A phenylalanine on one of its helices marks the site considered here on an antibiotic biosynthesis monooxygenase from Bacillales. Around it, helices and β-strands present a mixture of nonpolar and polar side chains to the binder, a nanobody.

Target sequence: MIIIHAKMTIDSTKEAKFLEEMTSLLELSRAEEGNISYDLTKQTDRENEFIMLEIWKDVNAVTAHNTSAHFTAFAEKAKDYLTAPIQINLFEANKLK

Starting nanobody sequence: QVQLQESGGGLVQPGGSLRLSCAASGDVLLIIKVGWYRQSPGKQRELVATITVSGSTDHVYSVKGRFTISRENAKNAWYLQMNSLKPEDTGVYYCHAELAWGLESWGQGTQVTVSS

Computed backbone of the complex, before any changes:
């Protein structure tokens, strides 16, 4: 099981459009065969910080997601919203509960 | 973080062959495309060949039929087989990885010299 935390720092003037673009990404990513969860969260104590919390079945599922049309299209547009480099953490994990 | 390390460069006579290798370590799961670039003295770095994680390859016209990019999935390694080498192929060859989210990583480069 692969866990991904992708931290995005967003231009506050573009947040509404960022969230609008995110709707399609969330829907299509959750529909991927290998997706366990795909959730966008916002930091409560840091302005303009969002974290995508992703859980995937295996490494093949992550590769399929990273090369998918919906993700690559969003990632290209994301350059217009980000004010800092995206920070990505990957974990290999077993679910205990 | 993805780290790339090139090897296999050297001095070779015109018409000879070399095989360049690129080994990846770190967050290799983020890699979606690998390319070889080269830089001759006094020139800009130029694309030579690419391979996607799905195995699709592309080569620039000047090397088509002479160079072949390939991947060994089990080793997180990529290769550039260079045949029929010419003096104009002389330069520093760099491995480049395109990662998820438009991130990228570059290797340190390996020197290829084609000279009699």
């Amino acid at each position: 099981m692969i866990i991904i935390h992708a931290k995005m720092t967003i231009d506050s003037t573009k947040e509404a459009k960022f969230l609008e673009e995110m709707t399609s990404l969330l829907e299509l990513s959750r529909a991927e065969e290998g997706n366990i969860s795909y959730d966008l969260t916002k930091q409560t104590d840091r302005e303009n910080e969002f974290i995508m919390l992703e859980i995937w079945k295996d490494v093949n599922a992550v590769t399929a997601h990273n090369t998918s049309a919906h993700f690559t299209a969003f990632a290209e547009k994301a350059k217009d919203y980000l004010t800092a480099p995206i920070q990505i953490n990957l974990f290999e994990a077993n679910k205990l509960k | 973080q993805v780290q790339l390390q090139e090897s296999g460069g050297g001095l070779v006579q015109p018409g000879g062959s070399l095989r360049l290798s690129c080994a990846a370590s770190g967050d290799v799961l983020l890699i979606i495309k690998v390319g070889w670039y080269r830089q001759s003295p006094g020139k800009q770095r130029e694309l030579v060949a690419t391979i996607t994680v799905s195995g699709s390859t592309d080569h620039v016209y000047s090397v088509k039929g002479r160079f072949t990019i390939s991947r060994e999935n089990a080793k997180n390694a990529w290769y550039l087989q260079m045949n029929s080498l010419k003096p104009e192929d002389t330069g520093v060859y760099y491995c480049h990885a395109e990662l998820a989210w438009g991130l990228e990583s570059w290797g340190q480069g390996t020197q290829v010299t084609v000279s009699s």

Residues are numbered sequentially along each chain, not by an antibody scheme. All structures and changes in binding described here are computed, and none was measured at the bench.

In the starting model, the nanobody's CDR3 sets Ala100 and Trp101 against that phenylalanine, the target's Phe71. CDR1 spans a helix and a strand of the target, and CDR2 touches the same helix. Each trial is compared with the parent, the best design up to that point.

The first trial combines L30I in CDR1 with G102I in CDR3. The parent's Leu30 packs against the target's Ile88 and Leu90, while Gly102 only grazes the target's Lys79. The pair is predicted to be severely damaging. No reliable binding arrangement emerges, so new contacts cannot be read. Both edits introduce branching next to the backbone, which may be hard to accommodate, but this trial alone cannot separate their effects.

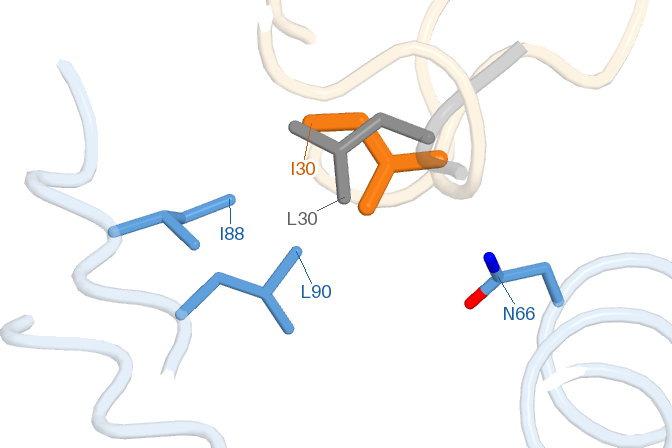
L30I near the target's Asn66, Ile88 and Leu90, with the old side chain in gray, the new one in orange and target residues in blue. Here and below, any dashes link polar atoms that lie close in one sampled model; only those that persist from model to model count as bonds in the text.

Trial 2 pairs L29P with V53L. Leu29 in CDR1 rests on the target's helical Val59 and Val62, and Val53 in CDR2 meets the target's Thr63. Together the edits are predicted to be plainly damaging, and the nanobody's placement becomes uncertain. Proline shortens the side chain and restricts the backbone, whereas leucine needs more room than valine. Either could disturb the fit along this helix.

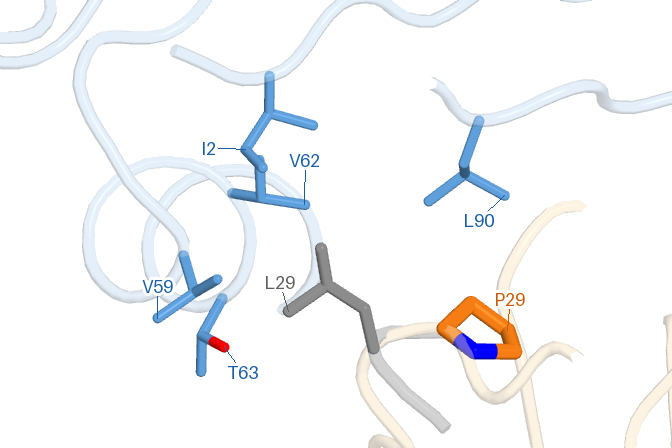
L29P, overlaid on the parent's pose, with the target's Val59, Val62, Thr63 and Leu90.

In trial 3, L30W puts a large aromatic ring in place of the leucine that contacts the target's Ile88 and Leu90. The prediction is severe damage, with no dependable model of the complex. Tryptophan is also hydrophobic, so the likely difficulty is fitting its broad, rigid ring against the strand.

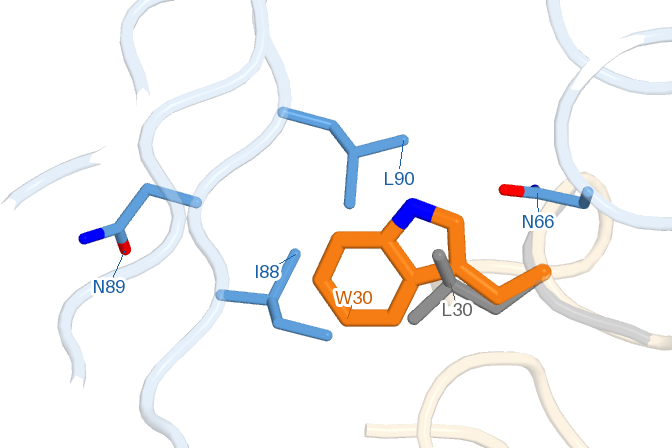
L30W, superimposed on the parent's pose, beside the target's Asn66, Ile88, Asn89 and Leu90.

Trial 4 makes two CDR1 edits, D27P and L29F. Asp27 lies against the target's Leu90, and Leu29 against its Val59 and Val62. This combination is predicted to be highly damaging and leaves the binding mode unresolved. Proline might bend the loop unfavorably, or phenylalanine might crowd the valines.

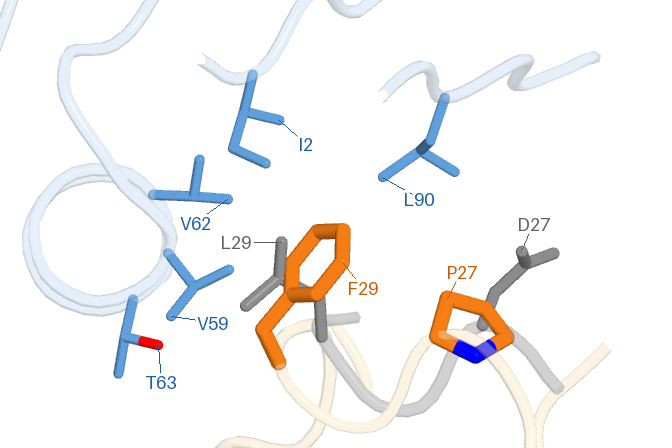
D27P and L29F with the target's Ile2, Val59, Val62, Thr63 and Leu90.

L29W, in trial 5, enlarges the side chain on the target's Val59 and Val62 with no accompanying edit. It is predicted to be severely damaging, and the nanobody finds no convincing position. The space by the two valines probably suits a compact aliphatic group better than an aromatic ring.

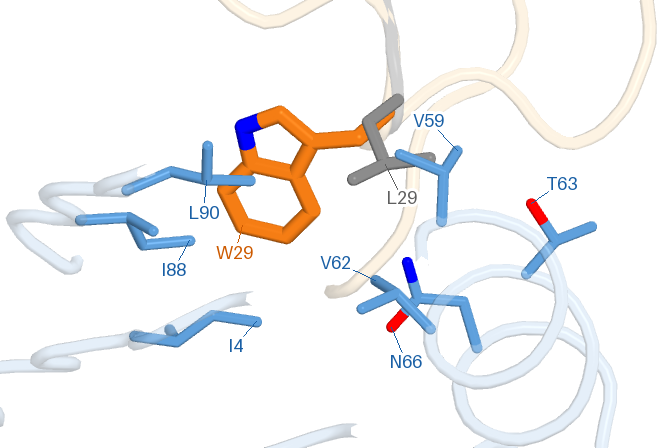
L29W among the target's Val59, Val62, Thr63, Ile88 and Leu90.

Trial 6 applies L30I alone, swapping the leucine on the target's Ile88 and Leu90 for its isomer. The swap is predicted to be clearly damaging. Ile30 keeps the contact with Leu90 but loses Ile88, apparently because moving the branch toward the backbone changes the side chain's reach. Equal size and similar hydrophobicity do not make two residues interchangeable. The heavier loss in trial 1 also suggests that G102I added harm of its own there.

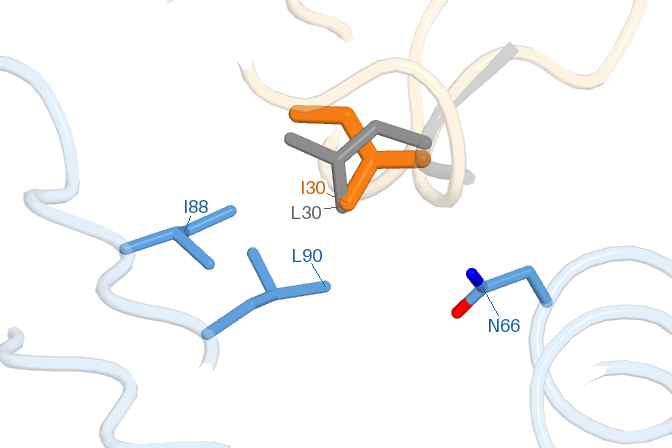
L30I with the target's Asn66, Ile88 and Leu90.

Trial 7 introduces L29N, placing an amide where leucine meets the target's Val59 and Val62. Severe damage is predicted, and no trustworthy complex results. Asparagine resembles leucine in outline, but valine side chains offer it no hydrogen-bond partners. Taken with L29W, this suggests that the position needs both moderate size and nonpolar character.

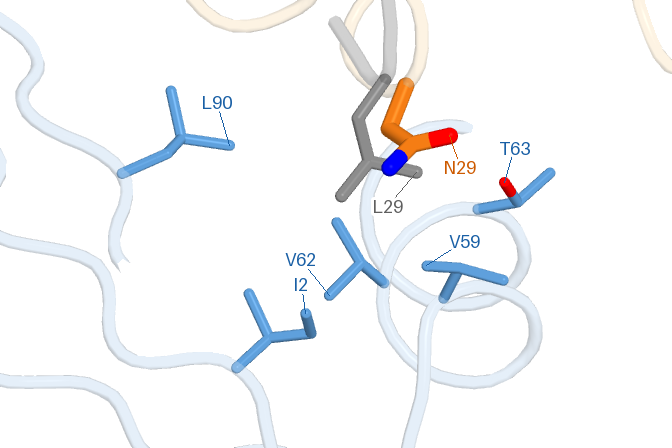
L29N, laid over the parent's pose, near the target's Val59, Val62, Thr63 and Leu90.

Trial 8 combines I32T and V34I in CDR1. Ile32 packs against the target's Asn66 and Thr67, while Val34 has no consistent contact with the target. The pair is predicted to be tolerated, with essentially no change, and the parent is retained. Thr32 touches the same residues as the isoleucine did, and Ile34 stays out of the interface. Threonine preserves the β-branched shape, and its hydroxyl is plausibly at ease beside these polar neighbors.

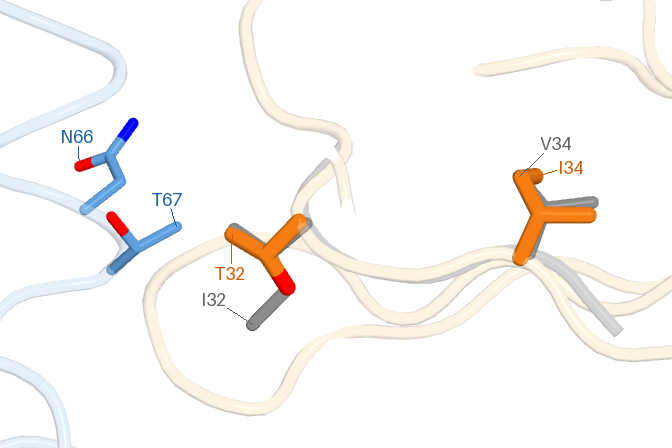
I32T and V34I, shown with the target's Asn66 and Thr67.

In trial 9, I32T is joined by G102S. The parent's Ile32 again lies on the target's Asn66 and Thr67, and its Gly102 scarcely reaches the target's Lys79. These edits are predicted to be clearly advantageous, and both pass into a new parent. Thr32 maintains the old packing, while Ser102 forms a hydrogen bond to the target's Glu76. Serine is a small donor well suited to an acidic partner. That bond is a likely source of the gain, although G102S is not tested alone.

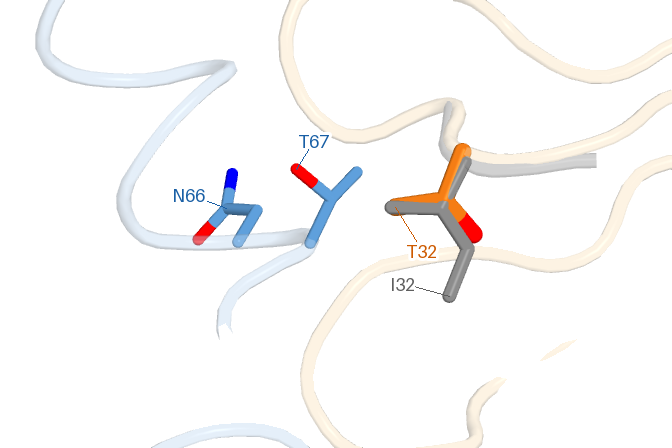
I32T against the target's Asn66 and Thr67.

Trial 10 makes the edit W101M in CDR3. In the parent, Trp101 occupies a pocket lined by the target's Ala6, Met8, Phe71, Phe74, Ala75, Ala78, Ile86 and Ile88. The replacement is predicted to be severely damaging, and the model no longer settles on a binding arrangement. Methionine is nonpolar, but its slender, flexible chain probably cannot fill a pocket that the indole ring spans from helix to strand.

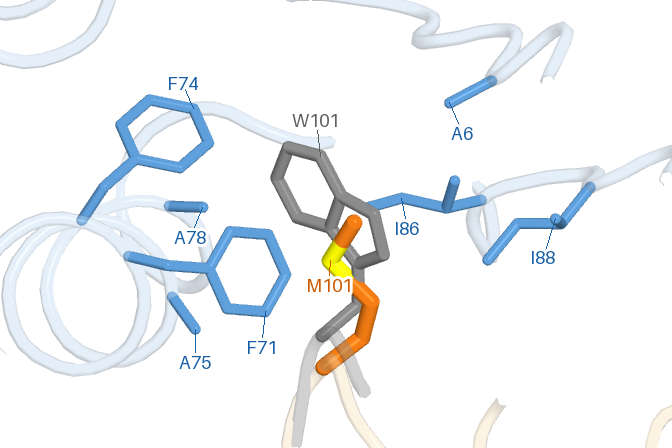
W101M amid the target's Phe71, Phe74, Ala75, Ala78, Ile86 and Ile88.

Trial 11 changes CDR2 with S54Y and S56K. Neither serine makes a steady contact with the target. A clear advantage is predicted, so both edits are carried forward. Tyr54 now packs on the target's Thr63 and Thr67, while Lys56 makes no lasting contact. Elsewhere, the nanobody's Leu103 loses its contact with the target's Ile86. The tyrosine ring probably helps by covering helix surface beyond serine's reach, though a contribution from the lysine cannot be excluded.

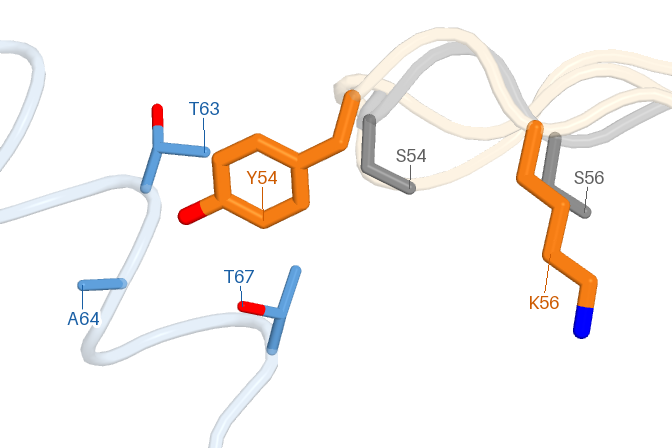
S54Y and S56K with the target's Thr63, Ala64 and Thr67.

Trial 12 revisits L30I in this updated parent, where Leu30 still touches the target's Ile88 and Leu90. Once more the edit is predicted to be plainly damaging. Ile30 retains only Leu90, as before, so the preference for leucine appears to be local and to survive changes in the other loops.

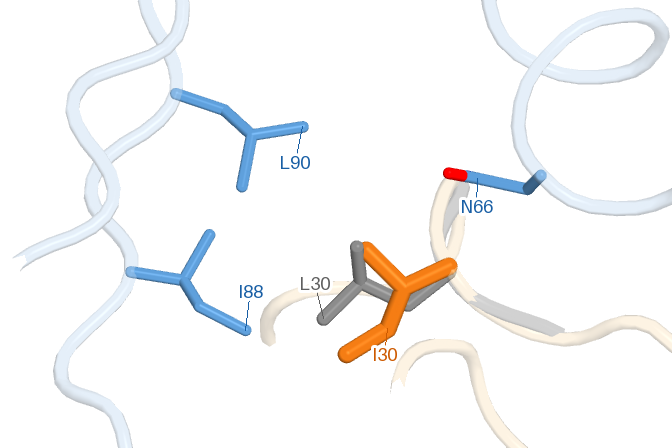
L30I in the updated parent, beside the target's Asn66, Ile88 and Leu90.

Trial 13 restores two starting residues through Y54S and S102G. Tyr54 packs on the target's Thr63 and Thr67, and Ser102 hydrogen-bonds to its Glu76. The double reversion is predicted to be clearly damaging. Ser54 has no steady partner, and Gly102 merely brushes the target's Lys79. Because Thr32 and Lys56 remain, the result supports the value of Tyr54 and Ser102 as a pair, without showing how much each supplies.

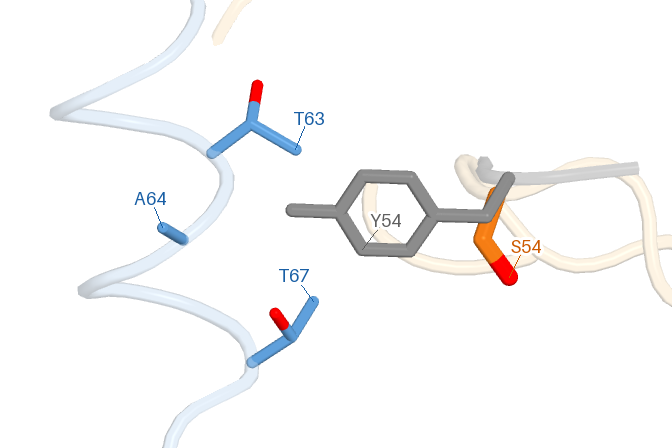
Y54S next to the target's Thr63, Ala64 and Thr67.

In trial 14, L29N is applied to the current parent, again replacing the leucine on the target's Val59 and Val62. It is predicted to be highly damaging, with no credible placement of the nanobody. The contacts gained in CDR2 and CDR3 seem unable to compensate for a polar group on this hydrophobic patch.

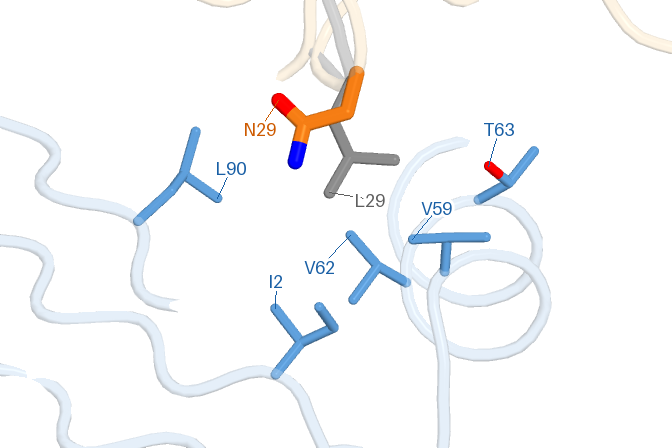
L29N, overlaid on the current parent's pose, with the target's Val59, Val62, Thr63 and Leu90.

Trial 15 makes the single edit D27Y in CDR1, where aspartate touches the target's Leu90. This is predicted to be clearly advantageous, and the variant becomes the parent. Tyr27 packs on both Asn89 and Leu90 of the target and hydrogen-bonds to Asn89. An aromatic ring is probably a better neighbor for leucine than a charged carboxylate, and the longer residue engages more of the strand.

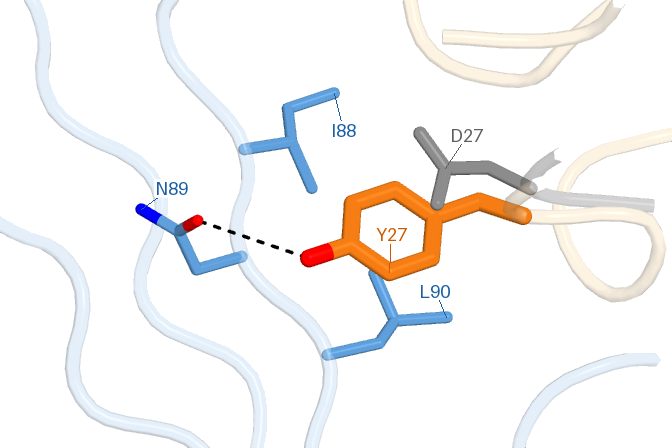
D27Y along the target's Ile88, Asn89 and Leu90.

Trial 16 couples Y27H with W101N. Tyr27 holds the contacts just described with the target's Asn89 and Leu90, and Trp101 fills the pocket around the target's Phe71 and Phe74. The pair is predicted to be severely damaging and yields no reliable complex. Given the result with methionine, a small polar asparagine in the pocket could well account for the loss, but the effect of His27 cannot be separated from it.

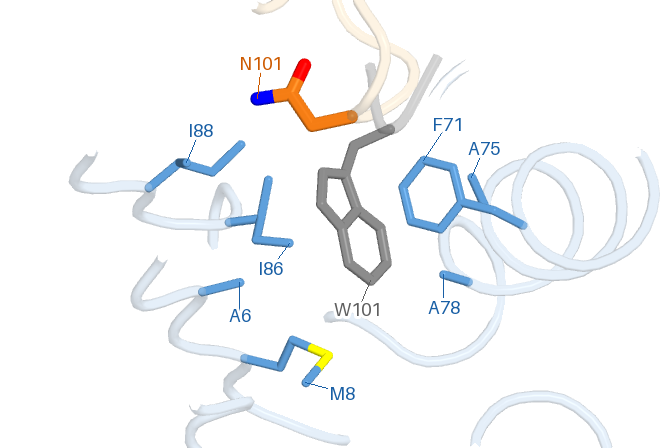
W101N, superimposed on the parent's pose, among the target's Met8, Phe71, Ala75, Ala78, Ile86 and Ile88.

The best design overall is that of trial 15, which carries D27Y, I32T, S54Y, S56K and G102S. It is predicted to be a large improvement on the start. Its interface is modelled with confidence and again includes the contact between the nanobody's Leu103 and the target's Ile86.

Final nanobody sequence: QVQLQESGGGLVQPGGSLRLSCAASGYVLLITKVGWYRQSPGKQRELVATITVYGKTDHVYSVKGRFTISRENAKNAWYLQMNSLKPEDTGVYYCHAELAWSLESWGQGTQVTVSS

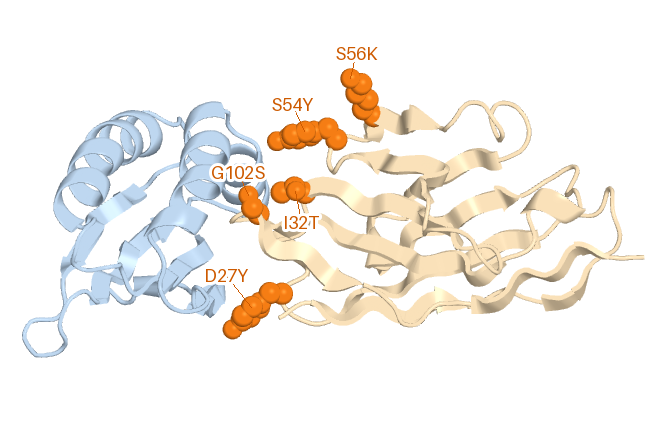
The final complex, with the target in pale blue, the nanobody in pale orange and side chains that differ from the start as orange spheres.

For this target, the predictions favor a binder with a closely fitted hydrophobic core. Tryptophan at binder position 101 fills the pocket around the target's Phe71 and Phe74, with Ala100 and Leu103 of the binder alongside. Leucine at position 29 covers the target's Val59 and Val62, and leucine at 30 bridges its Ile88 and Leu90.

Around that core, the favored design adds residues that reach nearby surface: tyrosine at 27 for the target's Asn89 and Leu90, tyrosine at 54 for its Thr63 and Thr67, and a small hydrogen-bonding serine at 102 for its Glu76. Position 32 appears to accept either isoleucine or threonine. The changes to avoid, according to the predictions, are a smaller side chain at 101, a bulky aromatic at 29 or 30, a polar amide at 29, and isoleucine at 30 or, less certainly, at 102.